A phenylalanine on a helix near the far end of the chain gives this site its character: an aromatic ring in a mostly greasy groove, with an acidic, flexible stretch from the start of the same chain lying nearby. It belongs to a phage tail assembly protein from Thalassospira, and the sequence used here may be only one domain of that protein. The binder was a 92-residue helical minibinder. Every structure and every ranking described below was computed from models of the two proteins together; none was measured.

The target sequence was: MKTSDDFNPEDIDLEGWVEPSDFGRKVQTLEYPLTVTVEDSSGKRTEEITHIEYRRPVGRDLDRLEKIEGTSKVFSATREFVHPLIFGDDRISLVKLGDLDAADSLRSMAIAFSFFPKPSRKTSAQ

The starting binder sequence was: MSKKEKRIERMLELEKKLIEYVDEEEREELKEKLEFYEELLKDDDVSLSTKLIYFKAFLLELFALMMLNGVPESIIEEAIKAFDEIFKEDSQ

Predicted complex (target, then binder):
Amino acid sequence: MKTSDDFNPEDIDLEGWVEPSDFGRKVQTLEYPLTVTVEDSSGKRTEEITHIEYRRPVGRDLDRLEKIEGTSKVFSATREFVHPLIFGDDRISLVKLGDLDAADSLRSMAIAFSFFPKPSRKTSAQ
Amino acid sequence: MSKKEKRIERMLELEKKLIEYVDEEEREELKEKLEFYEELLKDDDVSLSTKLIYFKAFLLELFALMMLNGVPESIIEEAIKAFDEIFKEDSQ
Repeated sequence: MKTSDDFNPEDIDLEGWVEPSDFGRKVQTLEYPLTVTVEDSSGKRTEEITHIEYRRPVGRDLDRLEKIEGTSKVFSATREFVHPLIFGDDRISLVKLGDLDAADSLRSMAIAFSFFPKPSRKTSAQ
Repeated sequence: MSKKEKRIERMLELEKKLIEYVDEEEREELKEKLEFYEELLKDDDVSLSTKLIYFKAFLLELFALMMLNGVPESIIEEAIKAFDEIFKEDSQ
């Protein structure tokens, strides 16, 4: 599949910050790990999140995209769209997602919208 | 022309301009996606609300990629203003 003609050092989907995962999910490697405080019956500790996995959006997720009406709240509304897509990690609250580095936030945004469009067509060249 | 139709046309126009600022390898894939959206626009079985969602999502993807690719801030600011103008109140 990949040949020498595919060489491009900026192939961000292949080597950099996103990789495919099971069931069409995508895993983002964070350039700047997200620090979270976890508190349970044993006390409070600090953990680092180095990867975020996203599930594919379903029809109900599209309702959240209707809220984006320009840039006045585009980043907060985008986080509201992205947050339910986070798979398998409940340490990342909606508020905490706003603590991502700006570059990682943009990558998160690009990943979330890269799932579109996905009509029922099976012959997509992507 | 309806409010949604006007917004969709303006988003498509903006997407055509912005796609030129994305890195070459990503640009080919994104141009194929743009062609799909142009065909989607012609499909009367797809509601305007659905078209609006797809066009909005693609425009936001382009914004993210442009910023990641280091497109100059002045160009990003112009794109942001154009996006905001698309969704401004149609009260004139």

The phenylalanine is F113 of the target. In the starting model, the binder's third helix ran along it, with A57, L60 and E61 all against F113. Further along that helix, A64 met target M109 and A110, M67 met F75 and L106, and L68 met L106 and R107. At the other end, I53 sat on L62, L65 and E66, while K56 hydrogen-bonded to the backbone of L65 and I68. Binder helix 2 placed K33, F36 and Y37 near the target's P117, and helix 4 set I80, F83, D84 and F87 along the loop formed by E69, G70 and T71. Each step below was compared with the parent sequence, meaning the best-ranked design up to that point.

The first step made the change L68->F on helix 3. It ranked far worse than the parent sequence, which was kept. The leucine had lain against target L106 and R107, but the contacts of the phenylalanine could not be modelled with confidence. The larger, rigid ring may simply have been too big for the space leucine had filled.

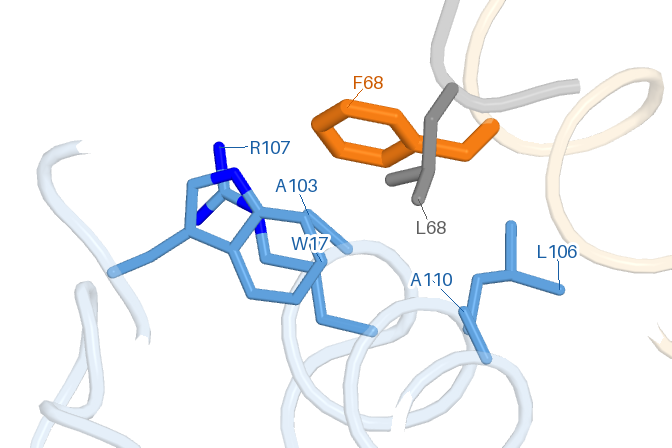
Close-up of L68->F, with the old side chain in gray, the new one in orange and target residues W17, A103, L106, R107 and A110 in blue. Here and below, any dashes link polar atoms that lie close in one sampled model; the text counts only contacts that most of the models share.

The next step made the change E25->K on helix 2. This design ranked better and became the parent sequence. Neither the glutamate nor the lysine held a lasting contact with the target, and K33 lost its packing against P117, so the contacts do not explain the gain. Charge offers a possible reason: the target's nearby N-terminal stretch is rich in aspartate and glutamate, which would be expected to favor a positive residue over a negative one.

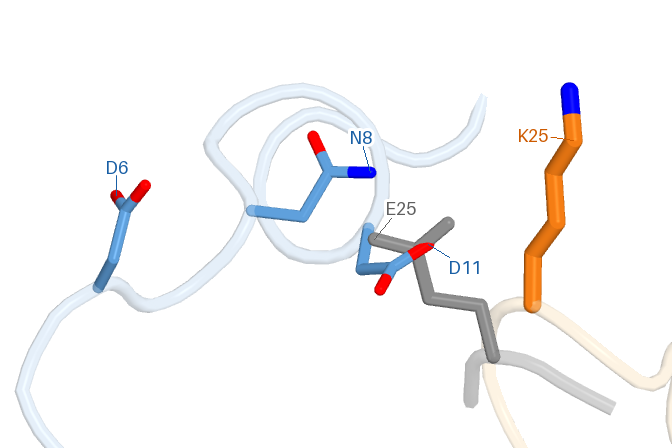
Close-up of E25->K with target residues D6, N8 and D11.

F36->Y on helix 2 was then combined with F83->Y on helix 4. The pair ranked worse, and the parent sequence stood. F36 had rested on target K118 and P119; Y36 rested on P117 and P119 instead. Y83 kept its contact with G70 but lost the one with T71. Nearby, D84 lost both its side-chain hydrogen bond to T71 and its packing there, and K56 lost its hydrogen bond to the backbone of L65, although K33 regained P117. The weakened hold on T71 may have contributed, but the two changes cannot be separated.

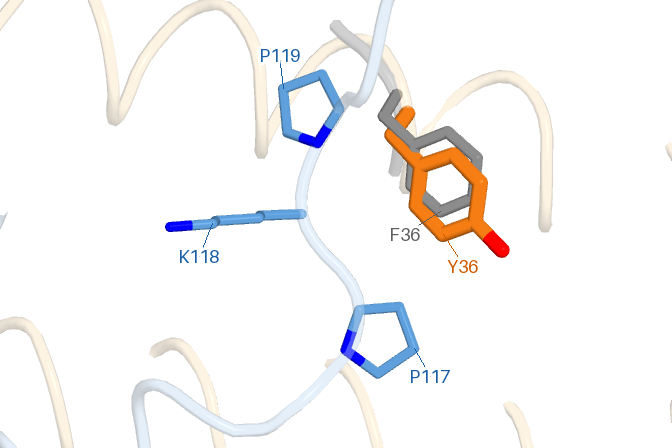
Close-up of F36->Y with target residues P117, K118 and P119.

The change E61->Y followed, in the middle of helix 3. On its own it ranked worse, so it was not carried forward. The glutamate had packed against F113 and S114. The tyrosine kept both and added L14 and A110, while K25 formed a salt bridge with target E15, Y54 reached P117 and F83 reached E69. Against these gains, F36 lost K118 and P119, and L68 lost A103. The bulkier side chain perhaps gained local contact at the expense of the fit elsewhere.

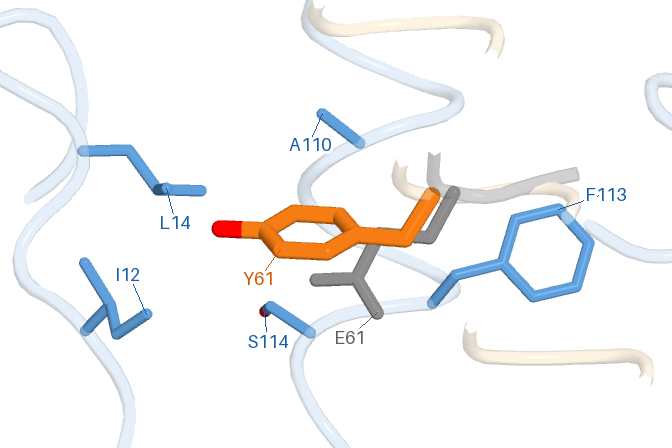
Close-up of E61->Y with target residues I12, L14, A110, F113 and S114.

Four changes were made together in the following step: E61->R and L68->F on helix 3, plus F83->L and F87->I on helix 4. The combination ranked far worse and the parent sequence was retained. In the parent, E61 had covered F113 and S114, L68 had met A103, L106 and R107, F83 had met G70 and T71, and F87 had met E69. None of the four replacements could be placed with confidence, so the contacts do not show which did the harm. L68->F had, however, already ranked far worse alone.

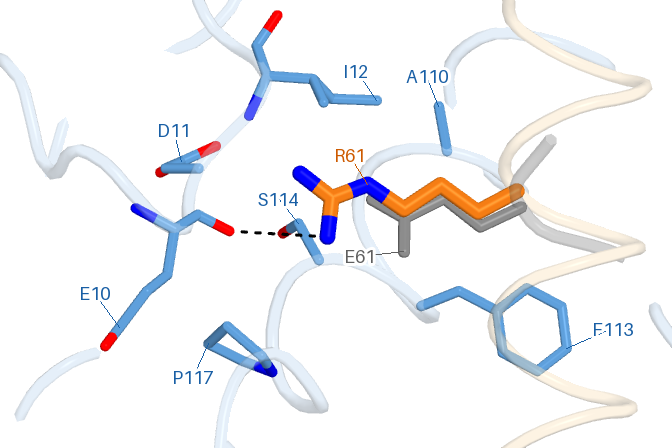
Close-up of E61->R with target residues E10, D11, I12, A110, F113, S114 and P117.

Helix 2 was changed again with F36->V. Ranked against the parent sequence, the design came out worse and was dropped. Valine kept the contact with K118 but not the one with P119, and at a distance F83 lost both G70 and T71. A plausible reason is size, since valine offers much less surface than phenylalanine.

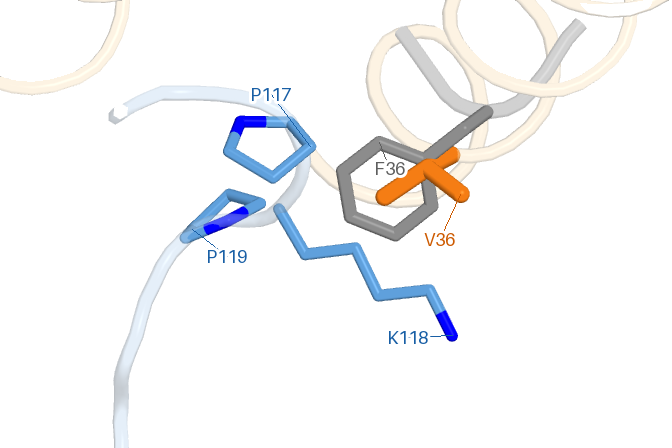
Close-up of F36->V with target residues P117, K118 and P119.

K33->Y on helix 2 was paired with F87->R on helix 4. The pair ranked about level with the parent sequence, which therefore stayed in place. K33 had made only weak contact with F113, S114 and F116. Y33 hydrogen-bonded to the backbone of E10, D11 and I12 and packed against I12 and P119, while R87 kept its packing on E69 and added a salt bridge to it. Elsewhere, K56 moved its packing from I68 to L65, I80 exchanged T71 for G70 and V74, and F83 lost T71. The new polar contacts may have been offset by the disturbance around T71.

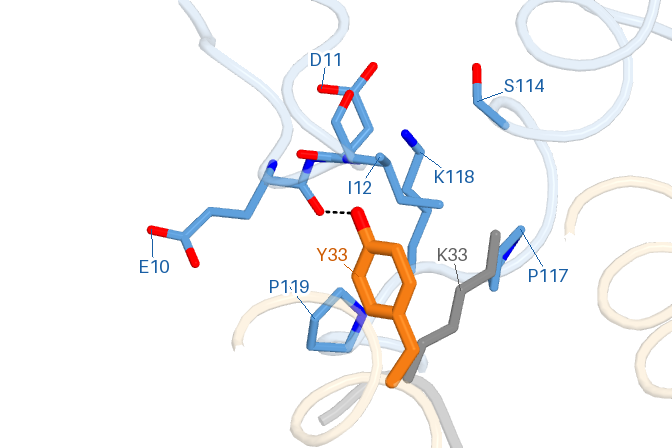
Close-up of K33->Y with target residues E10, D11, I12, S114, P117, K118 and P119.

The next design carried K33->Y on helix 2, E61->M and A64->R on helix 3, and I80->L on helix 4. It ranked far worse, leaving the parent sequence unchanged. The whole binder shifted on the target. Y33 now lay against P9 and R121, and M61 left F113 and S114 for P9 and E10. R64 replaced alanine's contacts with M109 and A110 by packing on L106 and A110, with hydrogen bonds to the backbone of I12 and L106. L80 met V74 rather than T71, and I53 lost L62 and E66. A large, charged arginine in place of a small alanine may have helped displace the binder, though no single change can be blamed.

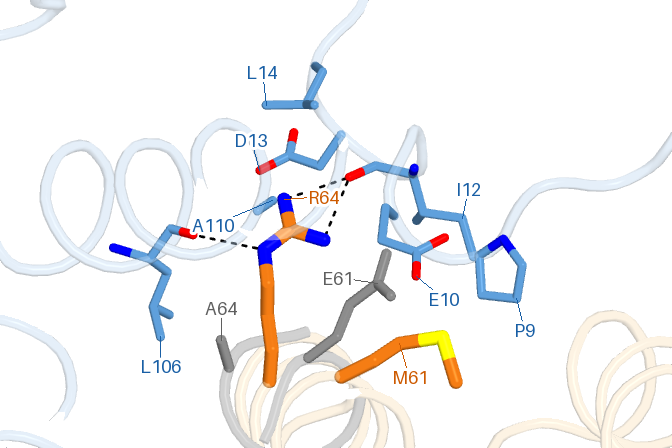
Close-up of A64->R and E61->M with target residues P9, E10, I12, D13, L14, L106 and A110.

E29->Q and E32->K on helix 2 came together with I80->M and F87->E on helix 4. This set ranked better and became the new parent sequence. E29 had only grazed F7 and I12; Q29 packed on I12 and hydrogen-bonded to the backbone of D13. Residue 32 had no lasting contact before or after. M80 kept isoleucine's place on T71, while E87 retained only weak contact around I68, E69 and G70. K25 gained a salt bridge with E15 and Y54 reached P117, but I53 lost L62, and K56 lost its hydrogen bond to the backbone of L65 and its packing on I68. Less negative charge on helix 2, facing the acidic stretch, may have helped, but the four changes were not tested apart.

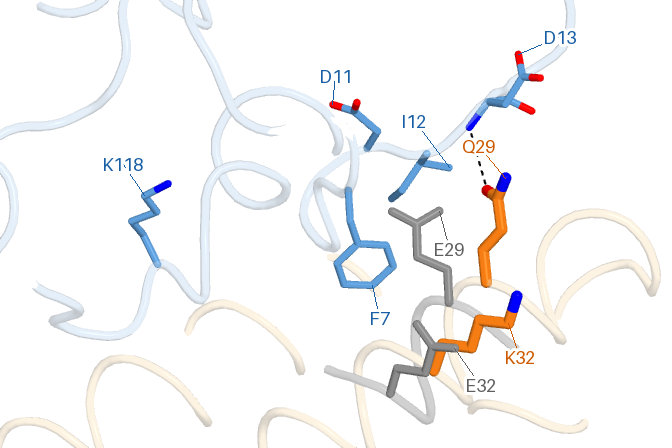
Close-up of E29->Q and E32->K with target residues F7, D11, I12, D13 and K118.

Another set of four joined L30->M and F36->Y on helix 2 to K56->Y and A64->D on helix 3. It fell far below the parent sequence in rank and was set aside. Beforehand, L30 had touched I12 lightly, F36 had packed on F7, P9 and P117, K56 had hydrogen-bonded to the backbone of I68, and A64 had sat on M109 and A110. The new side chains could not be placed reliably. Putting a charged aspartate where alanine had faced the nonpolar M109 and A110 is one likely cost among several.

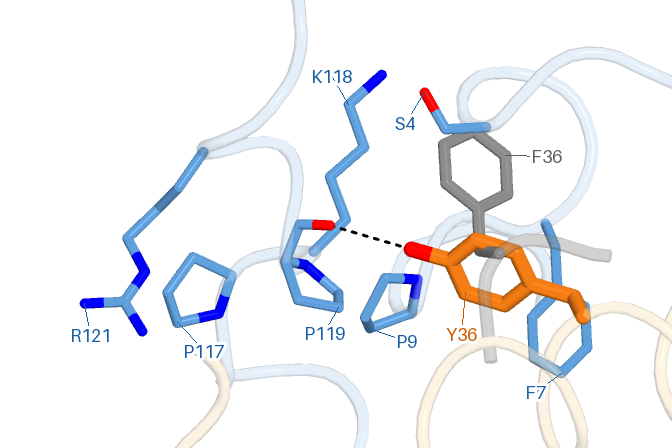
Close-up of F36->Y with target residues S4, F7, P9, P117, K118, P119 and R121.

The single change L60->Q came next, at the center of helix 3. It ranked far worse and was not kept. Leucine had touched I68, M109 and F113; glutamine held only F113. A57 gained a contact with F113, but L65 lost A110. The most likely reason is polarity, since glutamine is poorly suited to a greasy pocket.

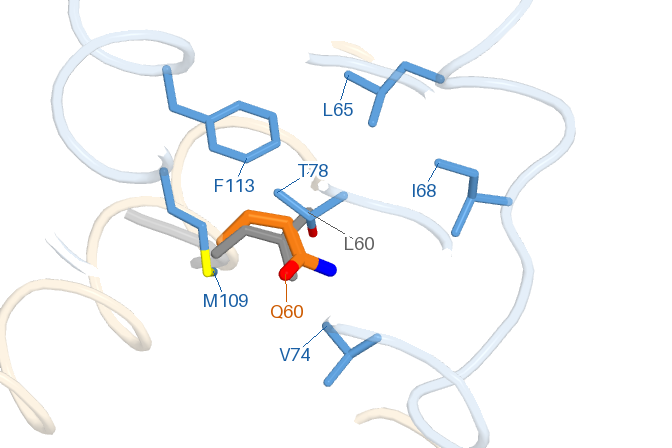
Close-up of L60->Q with target residues L65, I68, V74, T78, M109 and F113.

L68->Y on helix 3 was then joined with M80->L on helix 4. The outcome was a far worse rank, and the parent sequence remained. Y68 kept A103, L106 and R107 and gained a hydrogen bond to R107, but lost W17. L80 kept only a faint contact with G70 where methionine had packed on T71. In addition, L60 lost M109, F83 lost T71, and D84 lost its hydrogen bond to the backbone of T71. As with phenylalanine, an aromatic ring at 68 may be too large, though the change at 80 could have added to the loss.

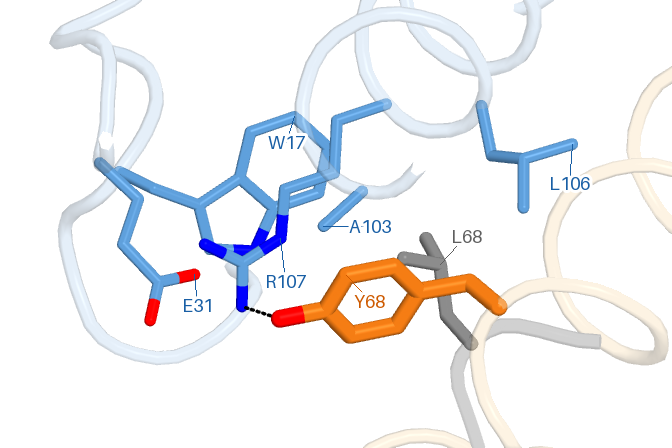
Close-up of L68->Y with target residues W17, E31, A103, L106 and R107.

Two changes on helix 3, A57->S and N69->F, made up the following step. The design ranked better and replaced the parent sequence. A57 had packed on F116; S57 instead hydrogen-bonded to the backbone of F113. N69 had made no lasting contact, whereas F69 packed on L14. I53 regained L62, K56 hydrogen-bonded to the backbone of E66, and K33 moved its hydrogen bond from the backbone of F116 to that of P9, while Y37 lost P117. The added nonpolar contact at L14 is a reasonable part of the explanation, but the share of each change is unknown.

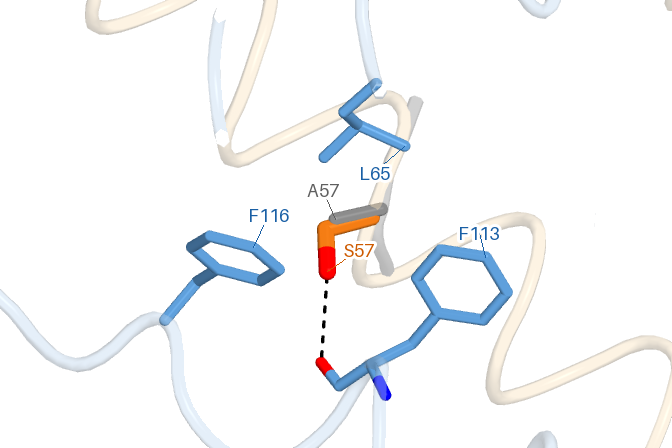
Close-up of A57->S with target residues L65, F113 and F116.

F36->P on helix 2 was tried with E61->K on helix 3. The design ranked far worse and was discarded. F36 had packed on F7 and P9; P36 met P119 instead, and the binder shifted. K61 kept glutamate's contacts with F113 and S114. K32 lost F7, K33 lost its hydrogen bond to the backbone of P9, and I53 lost L62, while K56 gained a hydrogen bond to the backbone of L65 and M80 gained G70. Proline commonly disrupts helices, which may account for much of the shift.

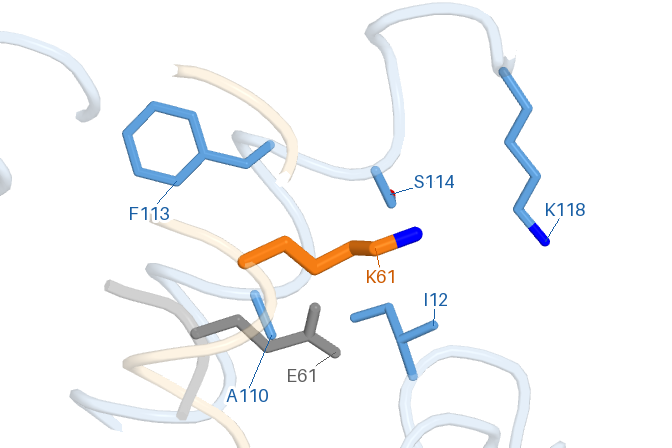
Close-up of E61->K with target residues I12, A110, F113, S114 and K118.

The step after that combined F36->L on helix 2 with M67->K on helix 3. It too ranked far worse, and the parent sequence was kept. Leucine lost F7 and P9 and only grazed P117. K67 still lay against F75 and L106, as methionine had. K33 lost both its packing on P9 and its hydrogen bond to the backbone there, and S57 lost its hydrogen bond to the backbone of F113. A charged lysine against nonpolar F75 and L106 may have been costly, but the change at 36 could also have contributed.

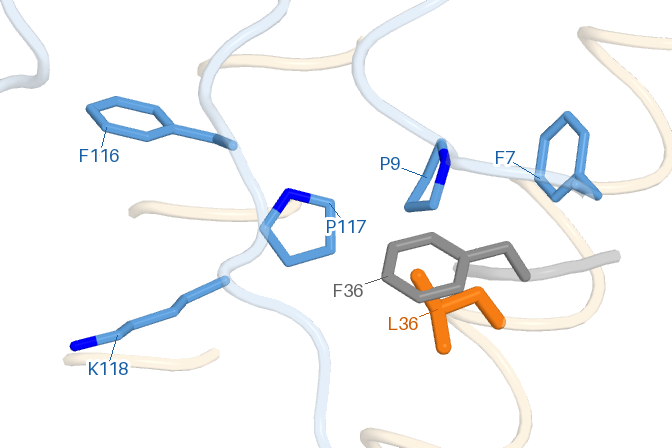
Close-up of F36->L with target residues F7, P9, F116, P117 and K118.

F36->Y on helix 2 was also tested with D84->E on helix 4. Together they ranked worse and were not adopted. Y36 kept phenylalanine's contacts with F7 and P9. D84, by contrast, had packed on T71 and hydrogen-bonded to both its side chain and its backbone, and E84 kept only weak contact with G70 and T71. M80 and F83 also lost T71, L60 lost M109, and E26 came close to the like-charged E15, although Q29 gained I12 and the backbone of D13. The longer acid may have fitted the T71 loop less well.

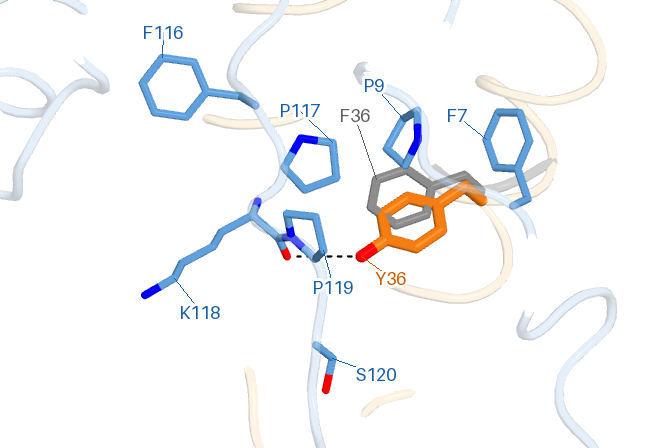
Close-up of F36->Y with target residues F7, P9, F116, P117, K118, P119 and S120.

The best design was therefore the parent sequence formed when A57->S and N69->F were added. It differed from the start by E25->K, E29->Q, E32->K, A57->S, N69->F, I80->M and F87->E, and it ranked far better than the start. Its interface was modelled with confidence, but whether it binds is unknown.

The best-ranked binder sequence was: MSKKEKRIERMLELEKKLIEYVDEKEREQLKKKLEFYEELLKDDDVSLSTKLIYFKSFLLELFALMMLFGVPESIIEEAMKAFDEIEKEDSQ

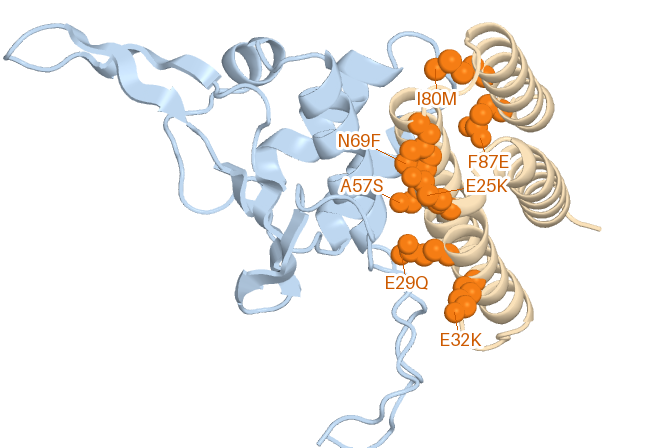
The whole complex, with the target in pale blue, the binder in pale orange and the side chains that differ from the start shown as orange spheres.

Taken together, the predictions favored a binder whose third helix presented compact, nonpolar side chains to the target's groove. Leucine was favored at 60, against I68, M109 and F113, and at 68, against A103, L106 and R107; glutamine at 60 and aromatic rings at 68 were best avoided. Small alanine at 64 and nonpolar methionine at 67 also appeared suitable, although charged replacements there were tested only in combinations. E61 was best left alone: tyrosine ranked worse by itself, and arginine, methionine and lysine appeared only in sets that ranked far worse. Serine at 57 and phenylalanine at 69 were favored as a pair.

On helix 2, phenylalanine at 36 outranked valine, and no set containing tyrosine, leucine or proline there improved the rank. Lysine at 25 was favored on its own, while glutamine at 29 and lysine at 32 were supported only as part of a group; all three suit an acidic stretch that would be expected to disfavor extra negative charge. On helix 4, aspartate at 84 was the residue to keep for the T71 loop, with methionine at 80 beside it, though neither was isolated. Position 87 was more tolerant: glutamate belonged to an improved set, and arginine to one that ranked about level.